Engineer: The target is a DUF1829 domain-containing protein from Lactobacillus, possibly just one domain of it: YNNIPVGEDLSLLGKSGRNSKFDIVVGRTRKKPQQAIKVVNTPINSNIANPLFRIIDVRESQPKTEFSVIANNINSPVSSDFKSAFKNYNIPVYSWSEREQWLSKFKLAM

The starting binder is this nanobody, numbered sequentially along its chain: QVQLVESGGGLVQVGGSLRLSCVVSGSIFMASIYGWYRQAPGKRREMVADIFGKYFIHYAGSVKGRFTISRDNAKKTSYLQMNNVKPEDTGVYYCRLLGADKYWGQGTQVTVSS

Analyst: Every structure and outcome we discuss is a prediction from a structural model, plausible but unverified by measurement.

Engineer: Does F56N, in the binder's CDR2, cost us any predicted binding?

Analyst: Yes, the model says binding is lost. The binder's Phe56 rests against the target's Val39, Ile70, Ala71, Asn72 and Trp96, a largely nonpolar patch. With asparagine, no reliable pose emerges. A small polar amide is probably a poor replacement for a broad hydrophobic ring.

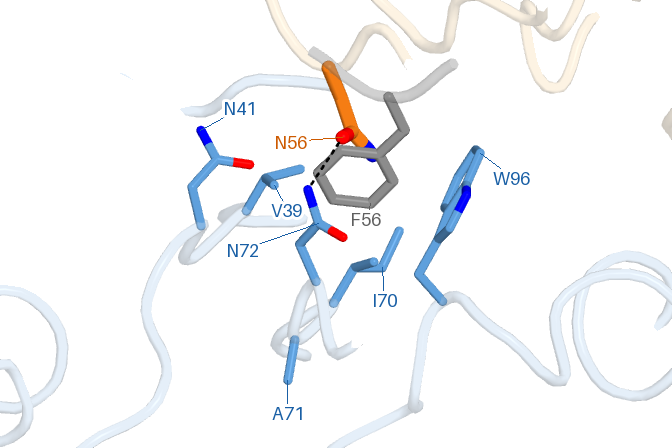
F56N beside target Val39, Ile70 and Trp96, with the old side chain gray, the new one orange and target residues blue. Each close-up shows one of several predicted models, with close polar atoms joined by dashes; some don't hold up in repeat predictions, and the text doesn't count them.

Engineer: Is complex formation favoured or disfavoured by F56Y?

Analyst: Disfavoured, in the prediction. Tyrosine keeps the ring and adds only a hydroxyl, yet the model again cannot place the binder confidently. The patch around the target's Ile70 and Trp96 may not accommodate a polar tip. The starting design remains the running best.

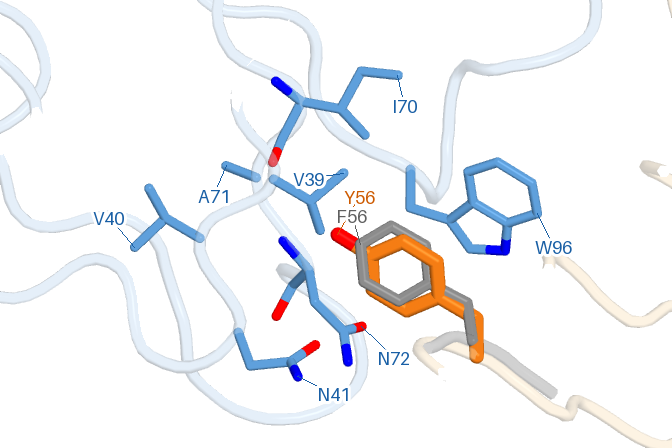
F56Y with target Val39, Val40, Ile70 and Trp96.

Engineer: Is I33F, in CDR1, an upgrade over the running best?

Analyst: No, it's predicted to be a sideways move. The binder's Ile33 lies against the target's Trp96 and Leu103. Phenylalanine keeps Leu103 but exchanges Trp96 for Ile24 and Leu108, while the binder's Ser32 gains a hydrogen bond to the target's Glu8. These trades seem to cancel, and isoleucine stays.

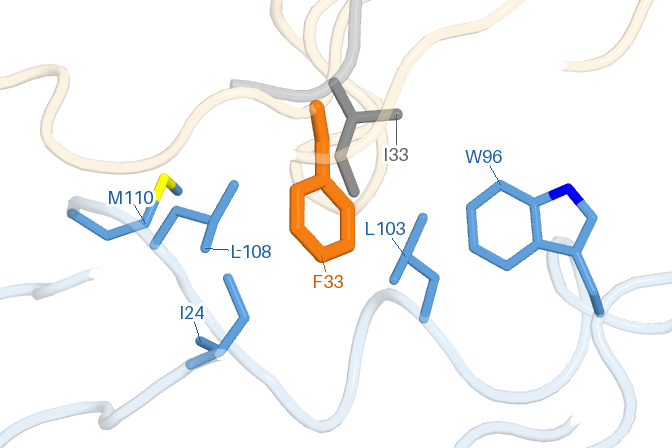
I33F among target Ile24, Trp96, Leu103 and Leu108.

Engineer: Does the G99P variant, in CDR3, weaken or strengthen the association?

Analyst: It does neither, according to the model. The binder's Gly99 has no persistent contact here, whereas proline leans on Leu103 in a target helix. The loop apparently tolerates this compact, rigid ring, but the added contact brings no clear benefit, so we keep glycine.

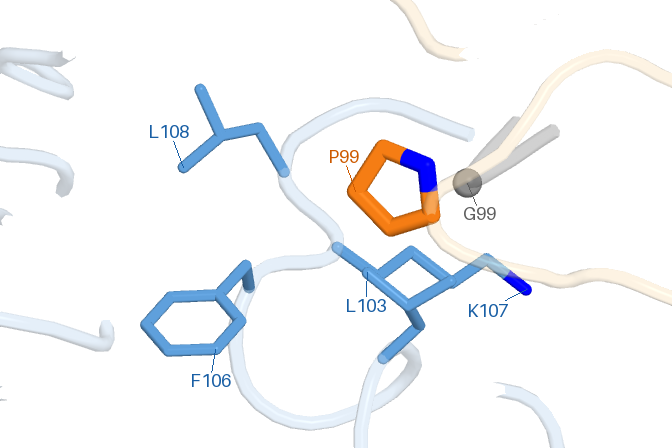
G99P near target Leu103, Phe106, Lys107 and Leu108.

Engineer: Quick sanity check on D50T, in CDR2: gain, loss, or wash?

Analyst: A predicted loss. The binder's Asp50 forms a salt bridge with Arg99 on a target helix. Threonine is uncharged and cannot replace that pairing, and the variant yields no dependable pose. That suggests the charge pair helps position the binder.

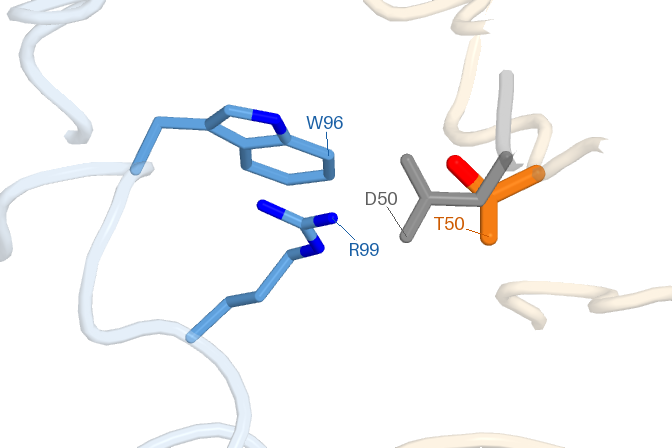
D50T with target Trp96 and Arg99.

Engineer: Does A100G, in CDR3, cost us anything in modelled binding?

Analyst: No, it's predicted to gain binding, and it becomes the running best. The binder's Ala100 only grazes the target's Ala109, and glycine just brushes Ser104 and Lys107. Elsewhere, the binder's Tyr55 now meets the target's Ile24, and its Tyr103 meets the target's Met110. Removing the methyl may free the loop and let the whole binder settle better.

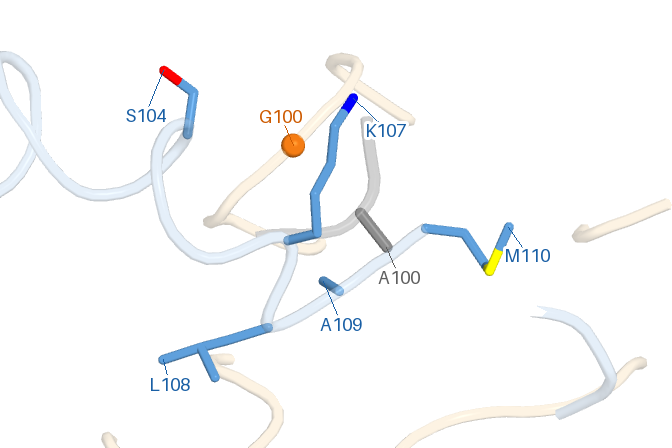
A100G near target Ser104, Lys107 and Ala109.

Engineer: With A100G carried forward, is complex formation favoured or disfavoured by F56L?

Analyst: The model has it disfavoured. Leucine reaches the same target residues as phenylalanine does in the running best: Val39, Ile70, Asn72 and Trp96. However, the binder's neighbouring Tyr55 loses its hold on the target's Asp23 and Ile24, and a new hydrogen bond from binder Asn73 to target Glu8 doesn't make up the difference. Hydrophobicity alone seems insufficient; the flat ring may also support its neighbour.

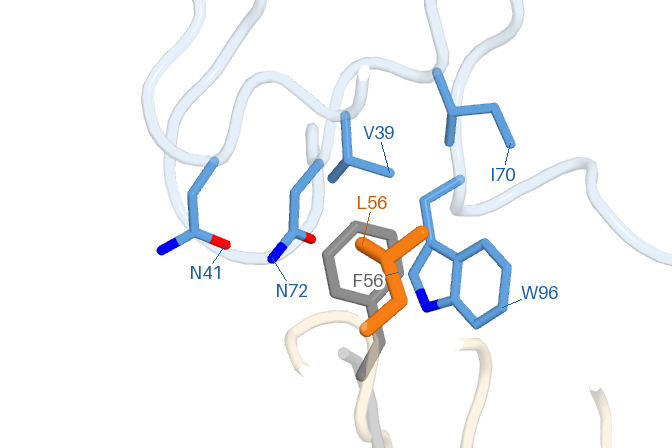
F56L against target Val39, Ile70, Asn72 and Trp96.

Engineer: Is A31H, in CDR1, an upgrade over the running best?

Analyst: No, it's a predicted downgrade. The binder's Ala31 nestles against the target's Glu8 and Ile24, and its backbone hydrogen-bonds to Glu8. With histidine, the pose becomes uncertain. A backbone approaching that closely probably leaves too little space for an imidazole ring.

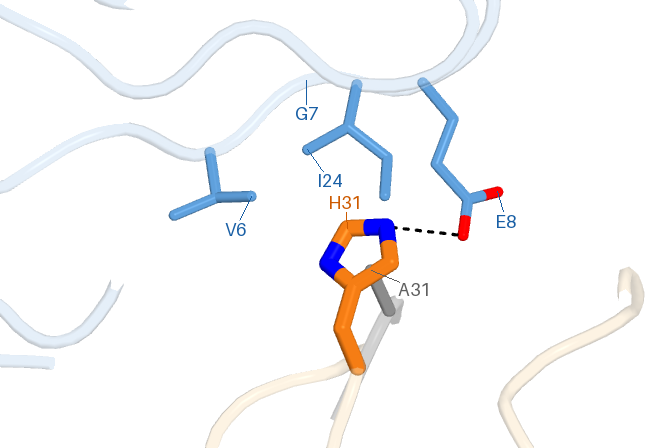
A31H beside target Val6, Glu8 and Ile24.

Engineer: Does K54R, in CDR2, weaken or strengthen the association?

Analyst: Neither, as modelled. The binder's Lys54 forms a salt bridge with the target's Asp9. Arginine keeps it and also pairs with Glu8, while binder Tyr103 slips off target Met110. Either positive side chain seems to suit this acidic strand, and lysine stays.

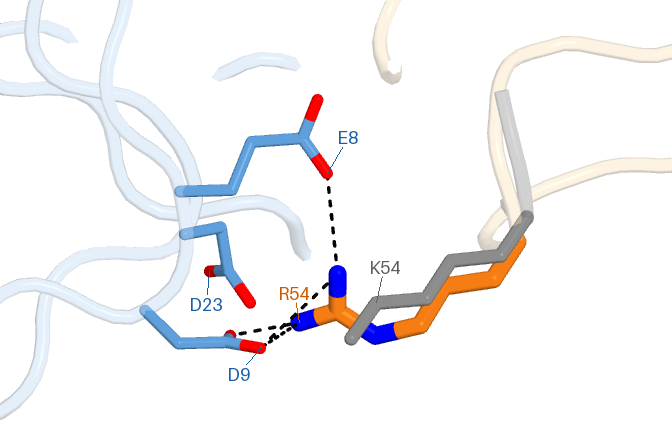
K54R with target Glu8, Asp9 and Asp23.

Engineer: Quick check on G100Y: gain, loss, or wash?

Analyst: A loss, the model says. The binder's Gly100 skims the target's Ser104 and Lys107, whereas tyrosine settles against Leu108. That new contact doesn't explain the drop. Since glycine also beats alanine, this position plausibly benefits from backbone freedom or minimal bulk.

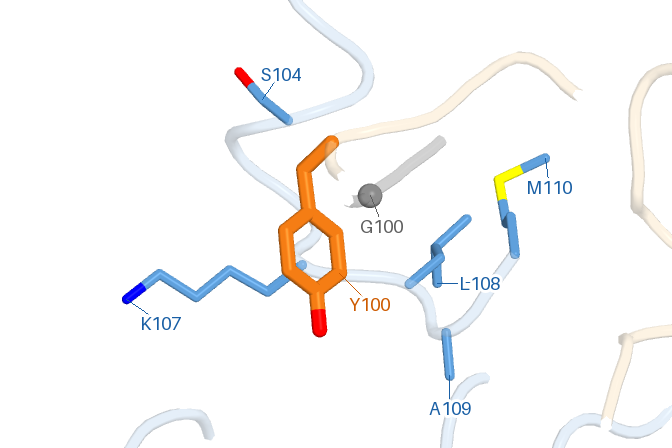
G100Y near target Ser104, Lys107 and Leu108.

Engineer: Does D101G, in CDR3, cost us any expected binding?

Analyst: Yes, binding is predicted to drop. The binder's Asp101 makes only glancing contact with the target's Lys107, and glycine makes none that lasts. Farther off, binder Tyr55 loses its backbone hydrogen bond to target Asp23 and its packing with Asp23 and Ile24. The aspartate may help orient the binder, through charge attraction or by shaping the loop.

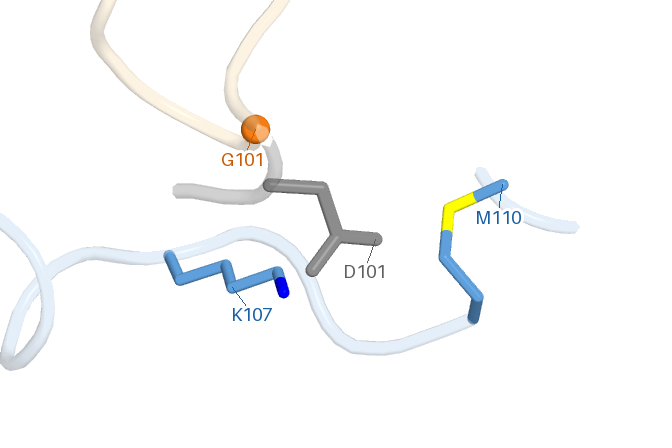
D101G with target Lys107 and Met110.

Engineer: Is complex formation favoured or disfavoured by Y55L, in CDR2?

Analyst: Strongly disfavoured, in the prediction. The binder's Tyr55 lies across the target's Asp23, Ile24 and Val39 and hydrogen-bonds to the Asp23 backbone. The leucine variant has no trustworthy pose. This partly polar, partly greasy site likely suits a ring with a hydroxyl, though removing both at once cannot tell us which matters more.

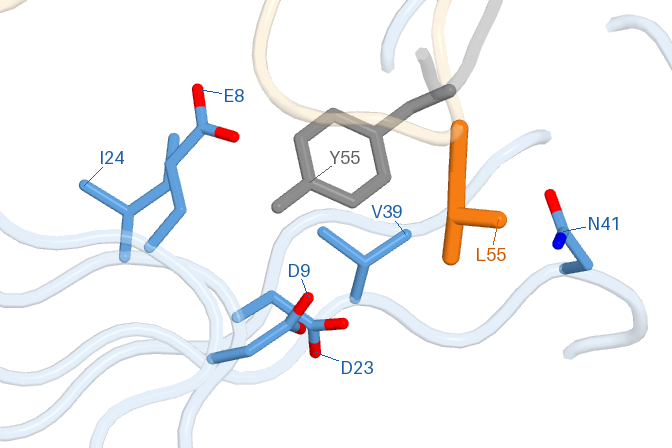
Y55L among target Asp23, Ile24 and Val39.

Engineer: Is Y103L, at the end of CDR3, an upgrade over the running best?

Analyst: No, the model calls it a sideways move. The binder's Tyr103 touches Met110, the target's last residue, and leucine has no lasting contact. That peripheral interaction therefore looks dispensable, but with nothing gained, tyrosine stays.

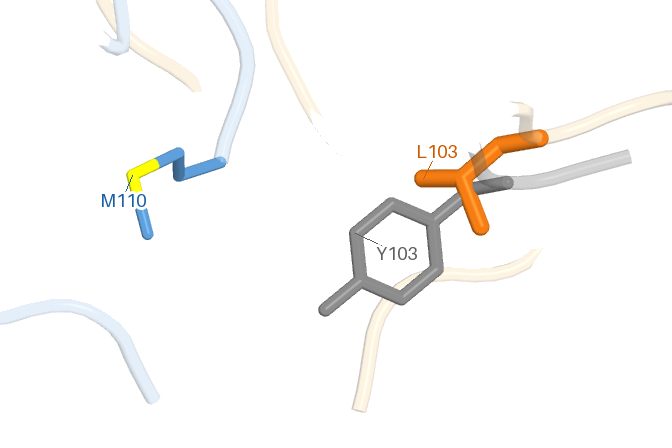
Y103L beside target Met110.

Engineer: Does the G99L variant weaken or strengthen the association?

Analyst: It's predicted to weaken it. In the running best, the binder's Gly99 forms a backbone-to-backbone hydrogen bond with the target's Leu108. With leucine, the model finds no convincing arrangement. A projecting side chain may obstruct that close approach in a way the compact proline did not, though proline was assessed before A100G.

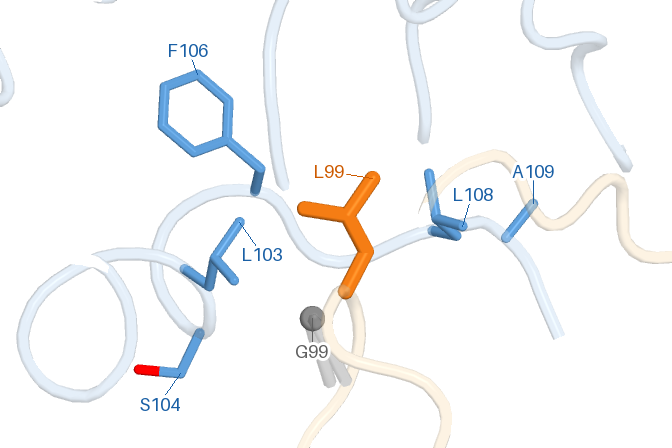
G99L near target Leu103, Ser104 and Leu108.

Engineer: And G99Y: gain, loss, or wash?

Analyst: A predicted loss. Tyrosine rests on the target's Lys107 in place of glycine's backbone bond to Leu108. The binder's Ala31 also loses the target's Ile24, and its Tyr103 loses Met110. The bulky ring seems to shift the binder, with effects reaching CDR1.

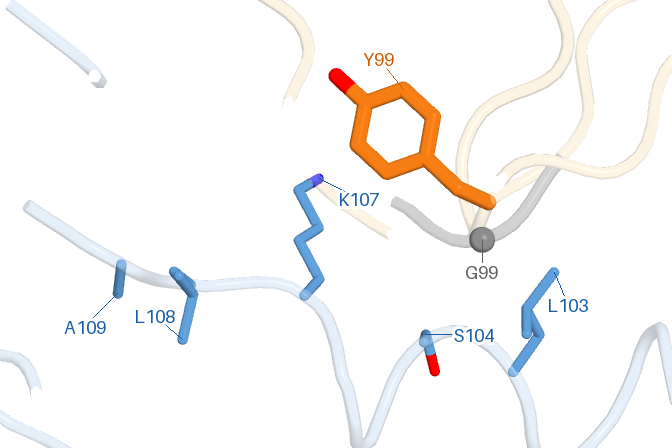
G99Y with target Leu103, Lys107 and Leu108.

Engineer: Does I33V, in CDR1, cost us anything in modelled binding?

Analyst: No, it brings a large predicted gain and becomes the running best. Like isoleucine, valine sits against the target's Trp96 and Leu103. The binder's Phe56 picks up the target's Ala71, while its Tyr103 lets go of Met110. Those modest changes don't explain so large a gain. Trimming a carbon may allow a snugger fit, but size isn't a simple rule here, since the larger phenylalanine was neutral in the starting design.

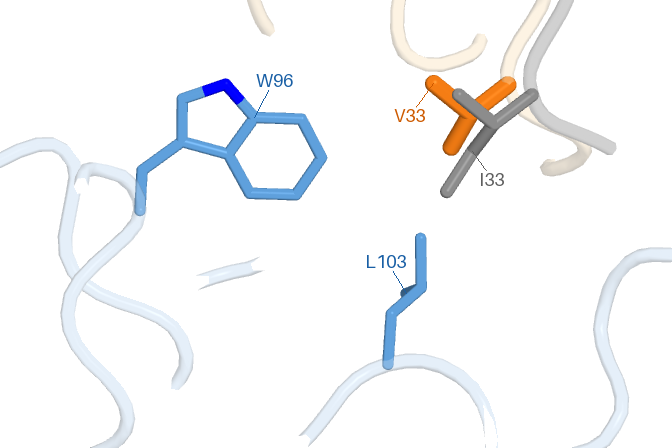
I33V against target Trp96 and Leu103.

Engineer: With A100G and I33V both in place, is complex formation favoured or disfavoured by F56Y?

Analyst: Heavily disfavoured, the model says. Tyrosine keeps packing with the target's Val39, Asn41, Asn72 and Trp96, and hydrogen-bonds to the backbone of Val40, Ile70 and Asn72. But it gives up phenylalanine's packing with Ile70 and Ala71. The new bonds may not repay that loss and the cost of stripping water from the hydroxyl. Tyrosine fares worse in both backgrounds.

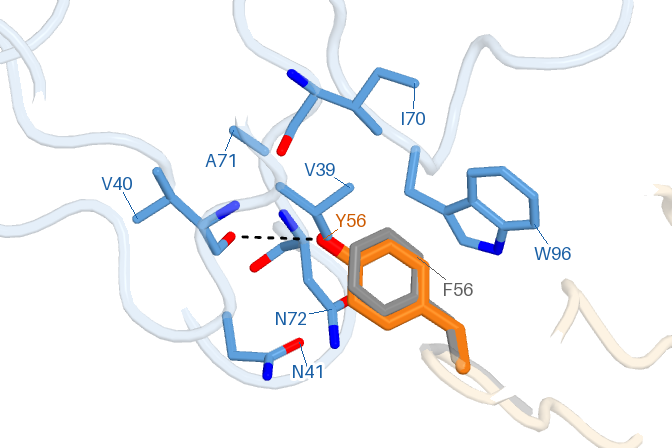
F56Y with target Val39, Val40, Ile70, Ala71 and Asn72.

Engineer: Is G99M an upgrade over the running best?

Analyst: No, it's a steep predicted downgrade. The binder's Gly99 now lightly touches the target's Leu103, Ser104 and Ala109, while methionine finds no stable partner. Other contacts shuffle: binder Met30, Leu98 and Asp101 engage target Glu8, Leu103 and Lys107, respectively, the last through a salt bridge. Meanwhile, binder Phe29, Ala31 and Val33 lose target Met110, Glu8 and Leu103, respectively. As with leucine and tyrosine, a projecting side chain appears to unseat the binder.

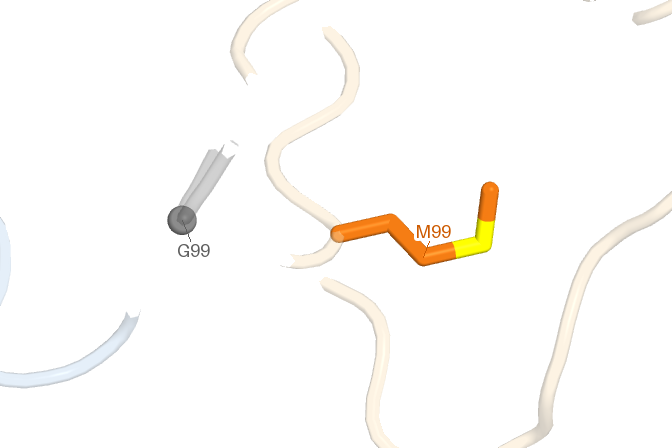
G99M with the old binder laid onto the new pose and no target residue close enough to be drawn.

Engineer: Which design comes out best overall?

Analyst: The one carrying A100G and I33V. It is predicted to bind far better than the start, with moderate confidence in its interface. Its sequence is: QVQLVESGGGLVQVGGSLRLSCVVSGSIFMASVYGWYRQAPGKRREMVADIFGKYFIHYAGSVKGRFTISRDNAKKTSYLQMNNVKPEDTGVYYCRLLGGDKYWGQGTQVTVSS

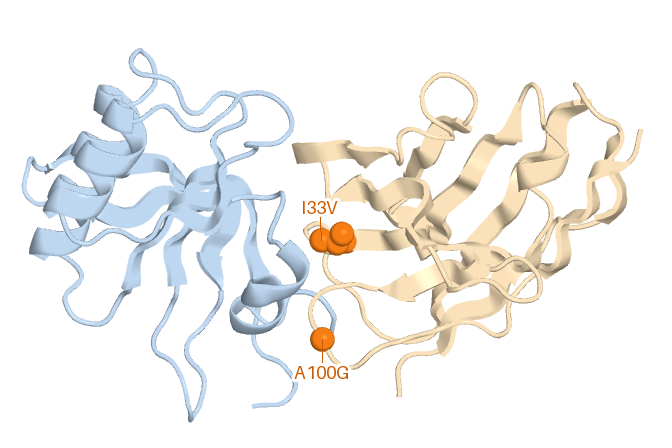
The final complex, with the target pale blue, the binder pale orange and the mutated positions 33 and 100 as orange spheres.

Engineer: So what does this target want from a binder?

Analyst: The predictions favour an aromatic core in CDR2: Phe56 on the target's Val39, Ile70 and Trp96 patch, and Tyr55 on its Asp23 and Ile24. Around that core, they favour the binder's Asp50 opposite target Arg99, lysine or arginine at binder position 54 opposite target Asp9, and binder Asp101 left in place.

Elsewhere, they favour compact binder residues: alanine at 31, valine at 33 against the target's Trp96 and Leu103, and glycine at 99 and 100. The binder's Phe29, Phe52 and His58 also pack against the target, and its Tyr37 and Arg96 engage target Glu100, but no variant tests their importance.

The predictions argue against polar or aliphatic replacements for binder Phe56, leucine at 55, removing the charge at 50, and bulky side chains at 31, 99 or 100. An added contact is not enough by itself, as both predicted gains come from making a side chain smaller.